Scientist: The target is BolA protein from seed plants: MMASRGTGAVLSRAARMRQKLQSALEASALEIEDVSYQHAGHAAVKDNANETHFNIKVVSPKFEGQNLVKRHRMVYNLLSDELNSGLHAISIVAKTPKEFGS

Here is the starting nanobody, numbered sequentially along its chain: QVQLQESGGGLVQPGGSLRLSCAASGFTFSDYLDSWVRQAPGEGREWVSDIYGKSGITFYADSVKGRFTIARDNVKNTLYLLMDSLKSDDTAVYYCARIGVDYEGDTVRFFFHWGQGTQVTVSS

Predicted starting complex, target first:
Amino acid sequence: MMASRGTGAVLSRAARMRQKLQSALEASALEIEDVSYQHAGHAAVKDNANETHFNIKVVSPKFEGQNLVKRHRMVYNLLSDELNSGLHAISIVAKTPKEFGS
Amino acid sequence: QVQLQESGGGLVQPGGSLRLSCAASGFTFSDYLDSWVRQAPGEGREWVSDIYGKSGITFYADSVKGRFTIARDNVKNTLYLLMDSLKSDDTAVYYCARIGVDYEGDTVRFFFHWGQGTQVTVSS
Repeated sequence: MMASRGTGAVLSRAARMRQKLQSALEASALEIEDVSYQHAGHAAVKDNANETHFNIKVVSPKFEGQNLVKRHRMVYNLLSDELNSGLHAISIVAKTPKEFGS
Repeated sequence: QVQLQESGGGLVQPGGSLRLSCAASGFTFSDYLDSWVRQAPGEGREWVSDIYGKSGITFYADSVKGRFTIARDNVKNTLYLLMDSLKSDDTAVYYCARIGVDYEGDTVRFFFHWGQGTQVTVSS
């Protein structure tokens, strides 16, 4: 009998962010790295002491014609639930495929 | 380092009003936004409202539009959430956050600072 809630149905924050970014931005490259272990000395007491610090690199043709401020707002808006749910820090690099190939 | 402290929570009847405050102290980022988030018993956190530090542009969750107002006093370095027409569904711990924004080349970094929370209870 499956007694645990969230078994198999609960995605990690990284997995949820990947799904949202891949779907909305049609990313040609997407890296999401949980770097919370580098900052564990100040982690919160909550159940998810992990998943507080992330590096995100996203390459998308949807960034073409968008300045840096607009690109990070696009990513921020897509991830707003995750970003407002106890994250400590996140780093975003948002490039077009042409910029990434350079 | 930014420290955030919420206050102004309490017990209020349905239809009542409250003003939450979030006093920020310490060094802050040159670019940032402030946020209110709430957590009802047994629930995950729910985003409520944002205000951008420089532009003052505001955003609201659909569940609170027309009833809640986010405001910021830059002289006092204090964030407010004015809550009107409160409902039992608004019962939660309310957290404020400041999200610092640093630009370094093509990298944008967001730093989240959270308050301790203040309890709002809407009950007859």

Colleague: All the structures and binding effects we discuss are computed, not measured.

Scientist: The first step combines L33->V, Y103->N, R109->D and F112->Y in the binder. What happens?

Colleague: In CDR3, Y103 touches target L68, R109 touches target S91, and F112 meets target L83, H88 and I90. L33 in CDR1 has no steady partner. The set is predicted to be very damaging and is dropped. No reliable bound structure emerges, and no single mutation can be blamed.

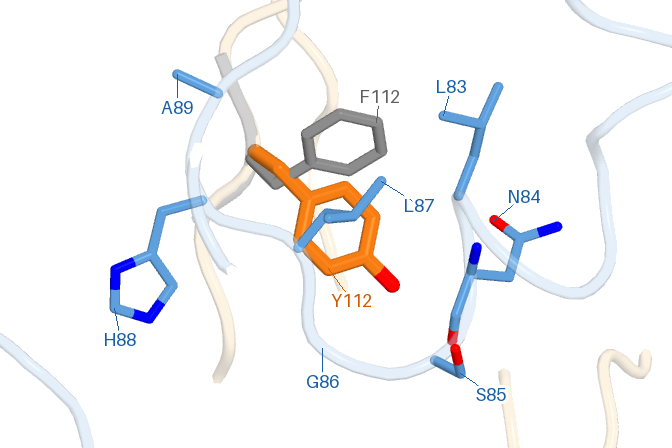
F112->Y overlaid on the parent's pose near target L83 and H88, with the old side chain gray, the new one orange and target residues blue. Only one of the repeated predictions is pictured each time, with dashes for its possible hydrogen bonds; the text follows the consensus of the predictions, so the two can differ.

Scientist: What about F110->S alone?

Colleague: This CDR3 ring lies against target H72, I90 and I92, and its backbone hydrogen-bonds to that of I90. Predicted binding is weaker, so phenylalanine stays. The variant's placement is uncertain, but serine is probably too small and polar to cover those isoleucines.

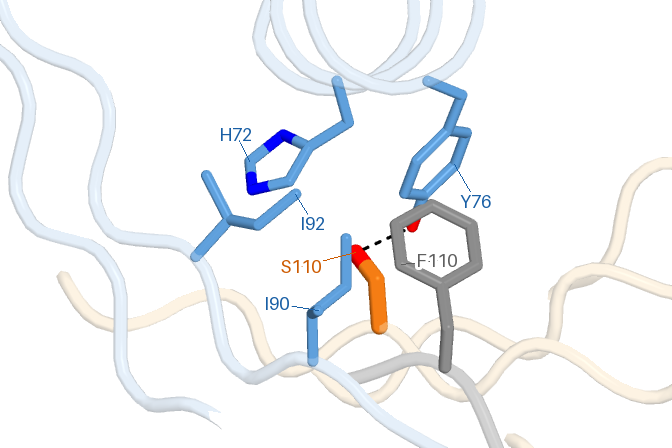
F110->S beside target H72, Y76, I90 and I92.

Scientist: And F112->Y by itself?

Colleague: F112 rests among target L83, H88 and I90, with a backbone hydrogen bond to H88. Tyrosine brings a predicted loss and is not kept. There is no dependable pose, though the added hydroxyl may be costly to bury beside leucine and isoleucine.

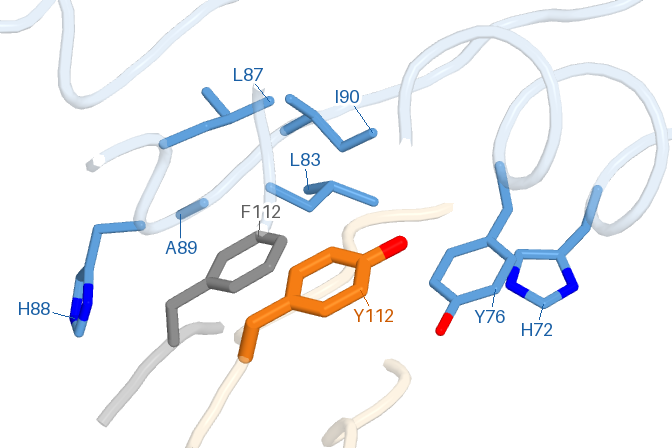
F112->Y with target Y76, L83, H88 and I90.

Scientist: How does Y103->D fare?

Colleague: It removes the ring touching L68 on a target helix. Predicted binding is much weaker, and the parent sequence stands. The new contacts are unclear; a short, charged side chain may be a poor substitute for that nonpolar contact in this sequence.

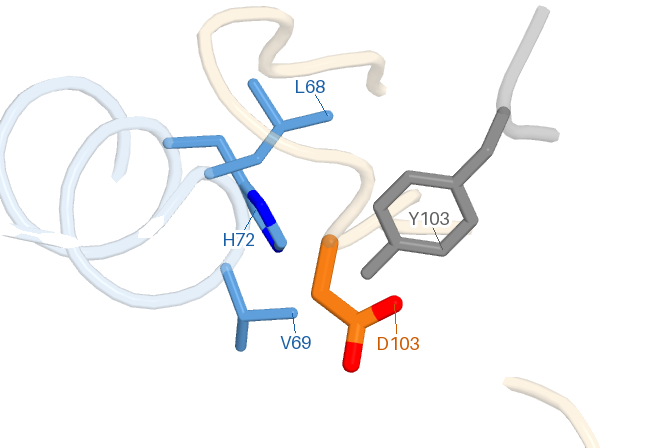
Y103->D overlaid on the parent's pose near target L68, V69 and H72.

Scientist: What does F110->L do?

Colleague: It replaces the ring against target H72, I90 and I92. The predicted gain is large, and this becomes the parent sequence. Leucine keeps the backbone bond and touches target H72, Y76 and I90. Binder Y52 now meets target H72 and R73, hydrogen-bonding to H72, while binder V108 leaves target L68. A smaller side chain that is still hydrophobic may let CDR2 settle against the helix.

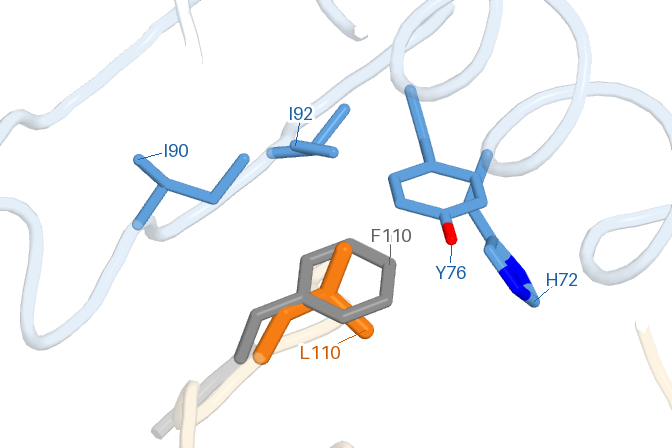
F110->L among target H72, Y76, I90 and I92.

Scientist: Next come D50->S, Y52->G, F59->L and F111->M.

Colleague: In CDR2, D50 forms a salt bridge with target R73, F59 leans on that arginine, and Y52 spans target V69, H72 and R73. F111 in CDR3 touches target A89. Together the mutations are predicted to be highly damaging and are discarded. G52 has no steady contact, and the other new residues only graze the target. Dismantling the grip around R73 is a plausible cause, though nothing isolates it.

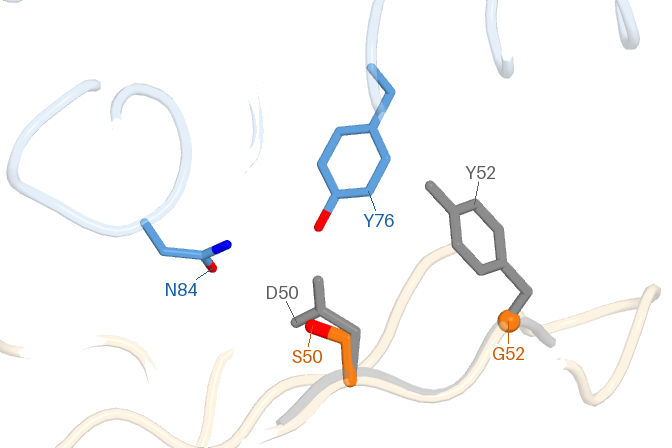
Y52->G and D50->S near target Y76 and N84, with the old binder overlaid on the new pose.

Scientist: What about S35->D, Y52->W, L110->T and F112->L?

Colleague: S35 in CDR1 hydrogen-bonds to target Y76, and Y52 to target H72. L110 and F112 both contact target Y76 and I90, among others. A large predicted loss leaves the parent sequence in place. The complex cannot be modelled with confidence, but added charge and reduced hydrophobic cover around Y76 could contribute.

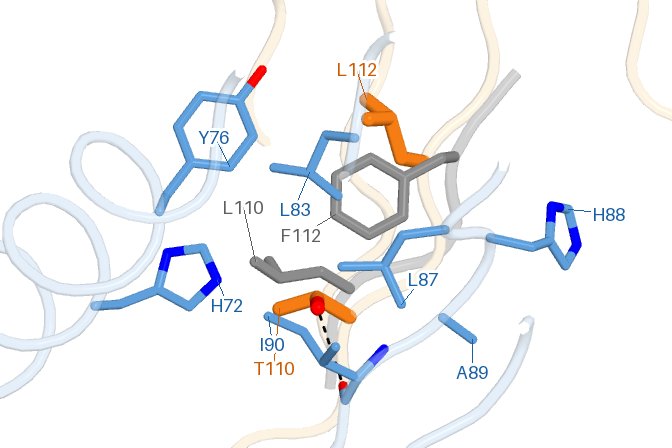
F112->L and L110->T with target H72, Y76, L83 and I90.

Scientist: And L33->T, T107->V, R109->D and F111->N?

Colleague: L33 only brushes target H72, while T107, R109 and F111 line a target strand at V93, S91 and A89 respectively. Predicted binding is far weaker, so none is retained. Without a trustworthy pose, the contacts do not explain why.

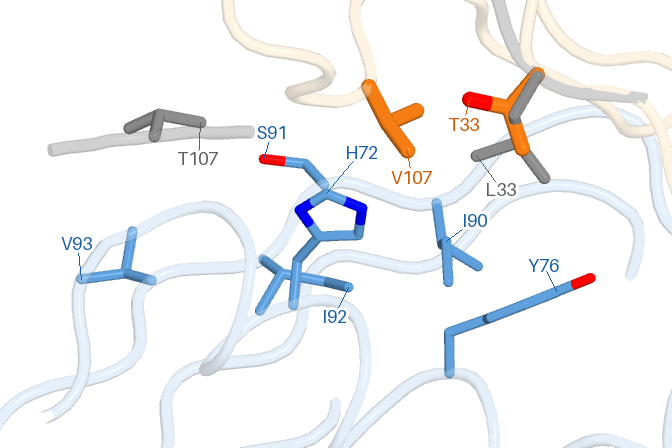
T107->V and L33->T overlaid on the parent's pose near target H72, Y76, S91 and V93.

Scientist: Suppose we take S35->N, Y103->F, V108->M and L110->F.

Colleague: S35 bonds to target Y76, and the others all touch target H72. V108 and L110 also pair with the target backbone at I92 and I90. This step is predicted to be severely damaging and is set aside. Its binding mode is unresolved, but it undoes the favorable leucine substitution, which probably accounts for some of the loss.

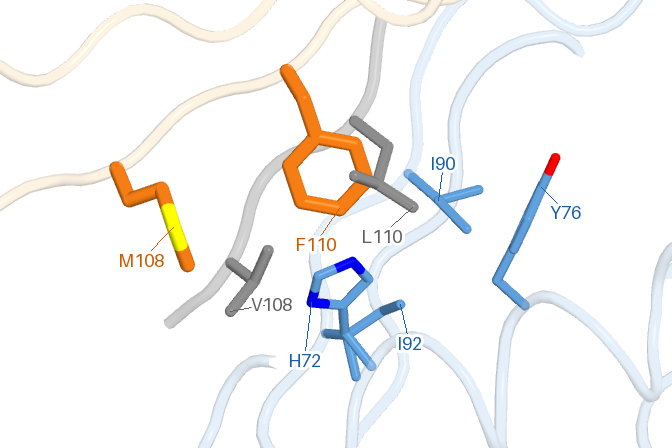
L110->F and V108->M overlaid on the parent's pose near target H72, Y76, I90 and I92.

Scientist: What happens with R109->S?

Colleague: The arginine lies against target S91. Serine is predicted to be tolerated, with little change, so the parent sequence stays. It keeps that contact and adds a hydrogen bond to S91, while contacts elsewhere come and go. A long, positive side chain seems unnecessary here.

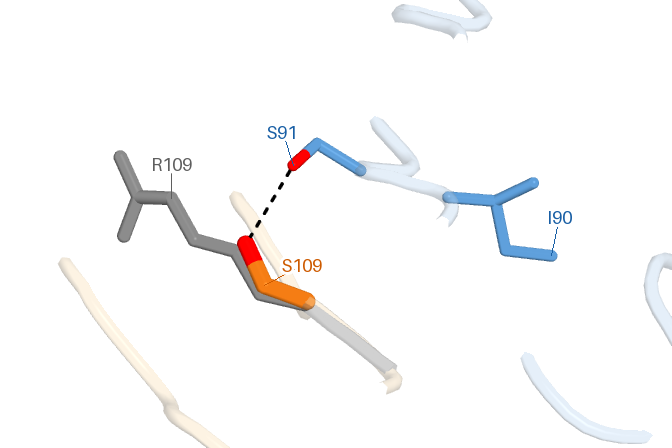
R109->S beside target I90 and S91.

Scientist: Now R109->S comes with G53->A, T58->I and F111->E.

Colleague: G53 and T58 in CDR2 have no steady target contact; R109 touches target S91, and F111 target A89. The combination is predicted to be advantageous, and all of it enters the parent sequence. S109 hydrogen-bonds to S91, and E111 keeps the A89 contact while hydrogen-bonding to target H88. A53 and I58 still lack partners, but binder W47, F59 and Y103 gain contacts with target Y76, V69 and L68 respectively. Polar partners may suit this face of the strand, although the credit belongs to the set.

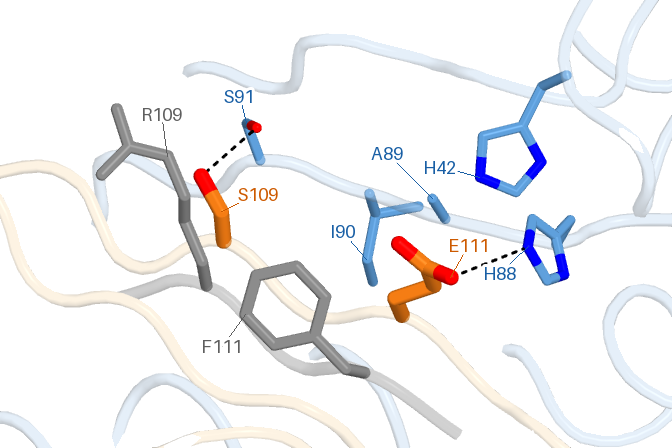
F111->E and R109->S with target H88, A89 and S91.

Scientist: How about Y52->T, Y103->F, L110->I and F112->V?

Colleague: Y52 covers target V69, H72 and R73, and Y103 target L68 and H72. L110 and F112 share target Y76 and I90. The predicted loss is large, and the variant is dropped. F103 keeps its contacts, but T52 disengages, and neither I110 nor V112 reaches Y76. Binder framework residues R45 and W47 also lose interactions. The shorter or differently branched side chains probably cover the helical surface less well.

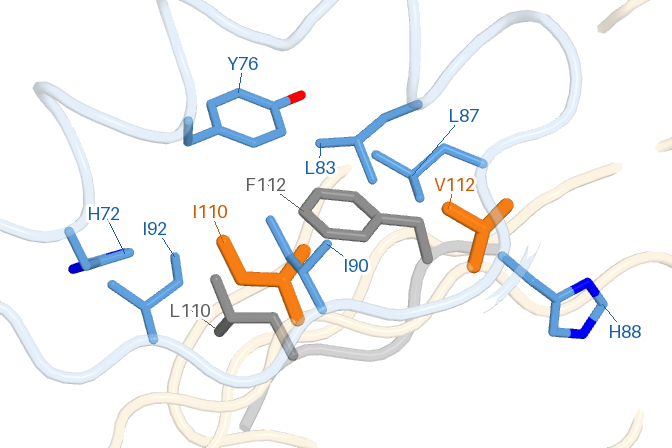
L110->I and F112->V with target Y76, L83, I90 and I92.

Scientist: What does Y103->E do?

Colleague: The tyrosine sits against target L68 and H72. Predicted binding is about the same, and the parent sequence keeps Y103. Glutamate finds no steady partner and binder E111 loses its hydrogen bond, while binder S109 and L110 pick up contacts. Aspartate here was very damaging in the starting sequence, so perhaps the broader interface now depends less on this ring. The two acids also differ in length, which leaves that uncertain.

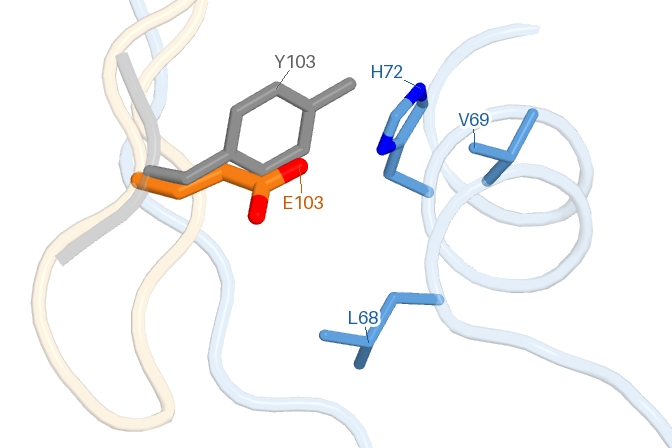
Y103->E near target L68, V69 and H72.

Scientist: Then Y52->M, V108->K, L110->W and F112->V?

Colleague: Y52 hydrogen-bonds to target H72, V108 touches target L68 and H72, and L110 and F112 cover target Y76 and I90. Predicted binding is much weaker, so nothing carries forward. No convincing pose is available. Tryptophan may crowd a site where leucine outperforms phenylalanine, but any of the mutations could contribute.

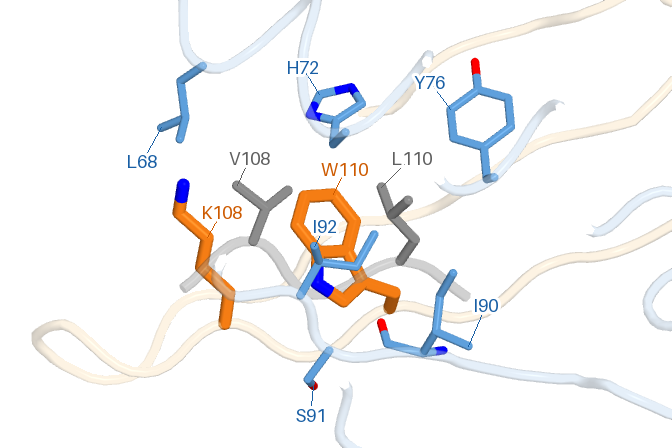
L110->W and V108->K overlaid on the parent's pose near target L68, H72, Y76 and I92.

Scientist: What does F112->V do alone?

Colleague: The ring contacts target Y76, L83 and I90. Valine is predicted to be damaging and is not adopted. It keeps L83 and the backbone bonding to target H88, but misses Y76 and I90. Binder R45 loses its hydrogen bond to target N84, and binder W47 leaves target Y76 and N77. The ring may both fill this site and help position the framework.

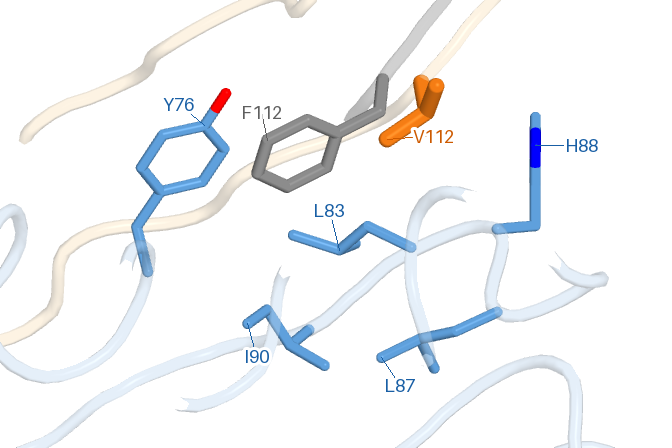
F112->V among target Y76, L83, H88 and I90.

Scientist: And F112->H?

Colleague: Again the starting contacts are target Y76, L83 and I90. This time the predicted loss is large, so phenylalanine remains. Histidine retains Y76, L83 and the backbone bonding, but I90 and the same framework interactions are lost. Taken with tyrosine's result, this suggests that the site disfavors polar groups even on an aromatic ring.

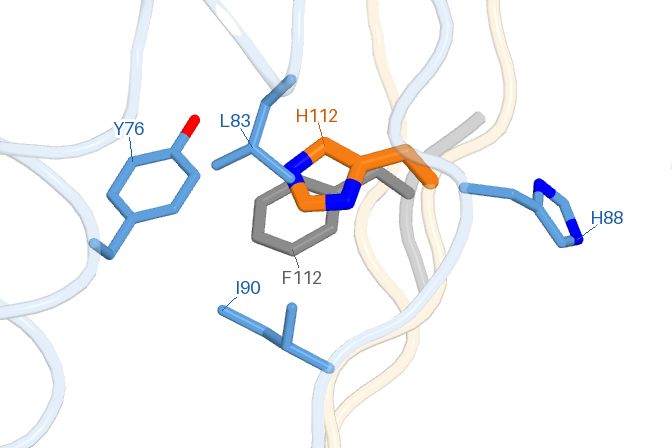
F112->H among target Y76, L83, H88 and I90.

Scientist: What about E111->T?

Colleague: Glutamate touches target H88 and A89 and hydrogen-bonds to H88. With threonine, predicted binding is weaker, and E111 stays. T111 still touches H88 but loses the bond and the A89 contact, probably because it is shorter. The bond alone may not explain this, since it also disappears with the tolerated Y103->E.

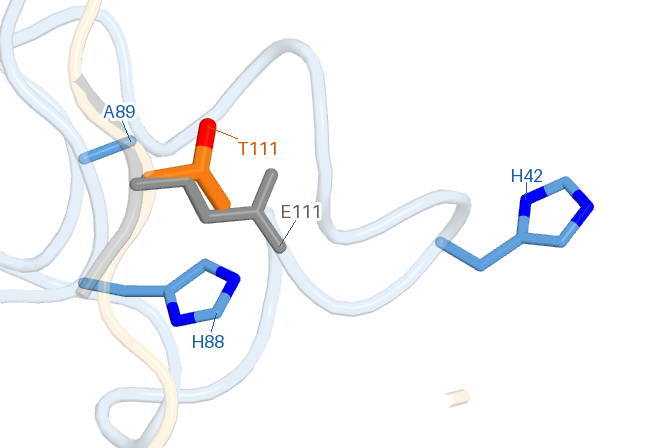
E111->T beside target H42, H88 and A89.

Scientist: Which sequence comes out best overall?

Colleague: The one carrying F110->L together with G53->A, T58->I, R109->S and F111->E. Its interface is modelled with confidence, and its predicted binding is much stronger than the start's: QVQLQESGGGLVQPGGSLRLSCAASGFTFSDYLDSWVRQAPGEGREWVSDIYAKSGIIFYADSVKGRFTIARDNVKNTLYLLMDSLKSDDTAVYYCARIGVDYEGDTVSLEFHWGQGTQVTVSS

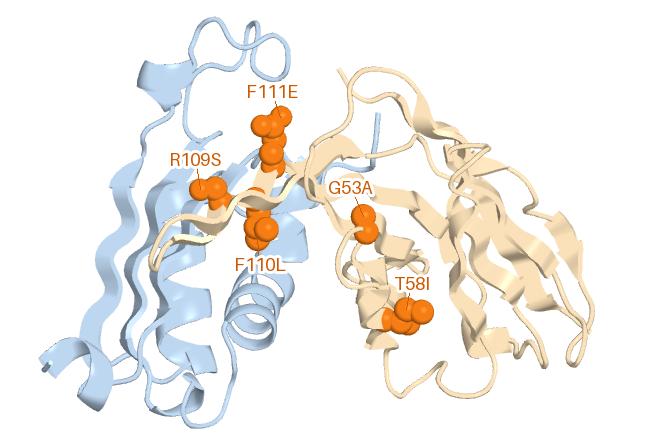
The final complex, with the target pale blue, the binder pale orange and side chains that differ from the start as orange spheres.

Scientist: So what does this target want from a binder?

Colleague: The predictions favor a CDR3 whose backbone pairs with target I92, I90 and H88 through binder positions 108, 110 and 112. Those positions carry hydrophobic side chains, with the clearest preferences being leucine at 110 and phenylalanine at 112, both against target Y76 and I90. Between them, serine is sufficient at 109, and glutamate is preferred to threonine at 111. Nearby, binder D106 forms a salt bridge with target K95, though no step tests it.

On the helical surface, the favored model has binder Y52 bonding to target H72, binder D50 and F59 holding target R73, and framework R45 and W47 reaching target N84 and N77. Their individual contributions are not isolated.

The predictions argue against serine or a return to phenylalanine at 110, against smaller or more polar residues at 112, and, less directly, against stripping the CDR2 contacts. An acid at 103 calls for caution, since its effect may depend on the rest of the interface.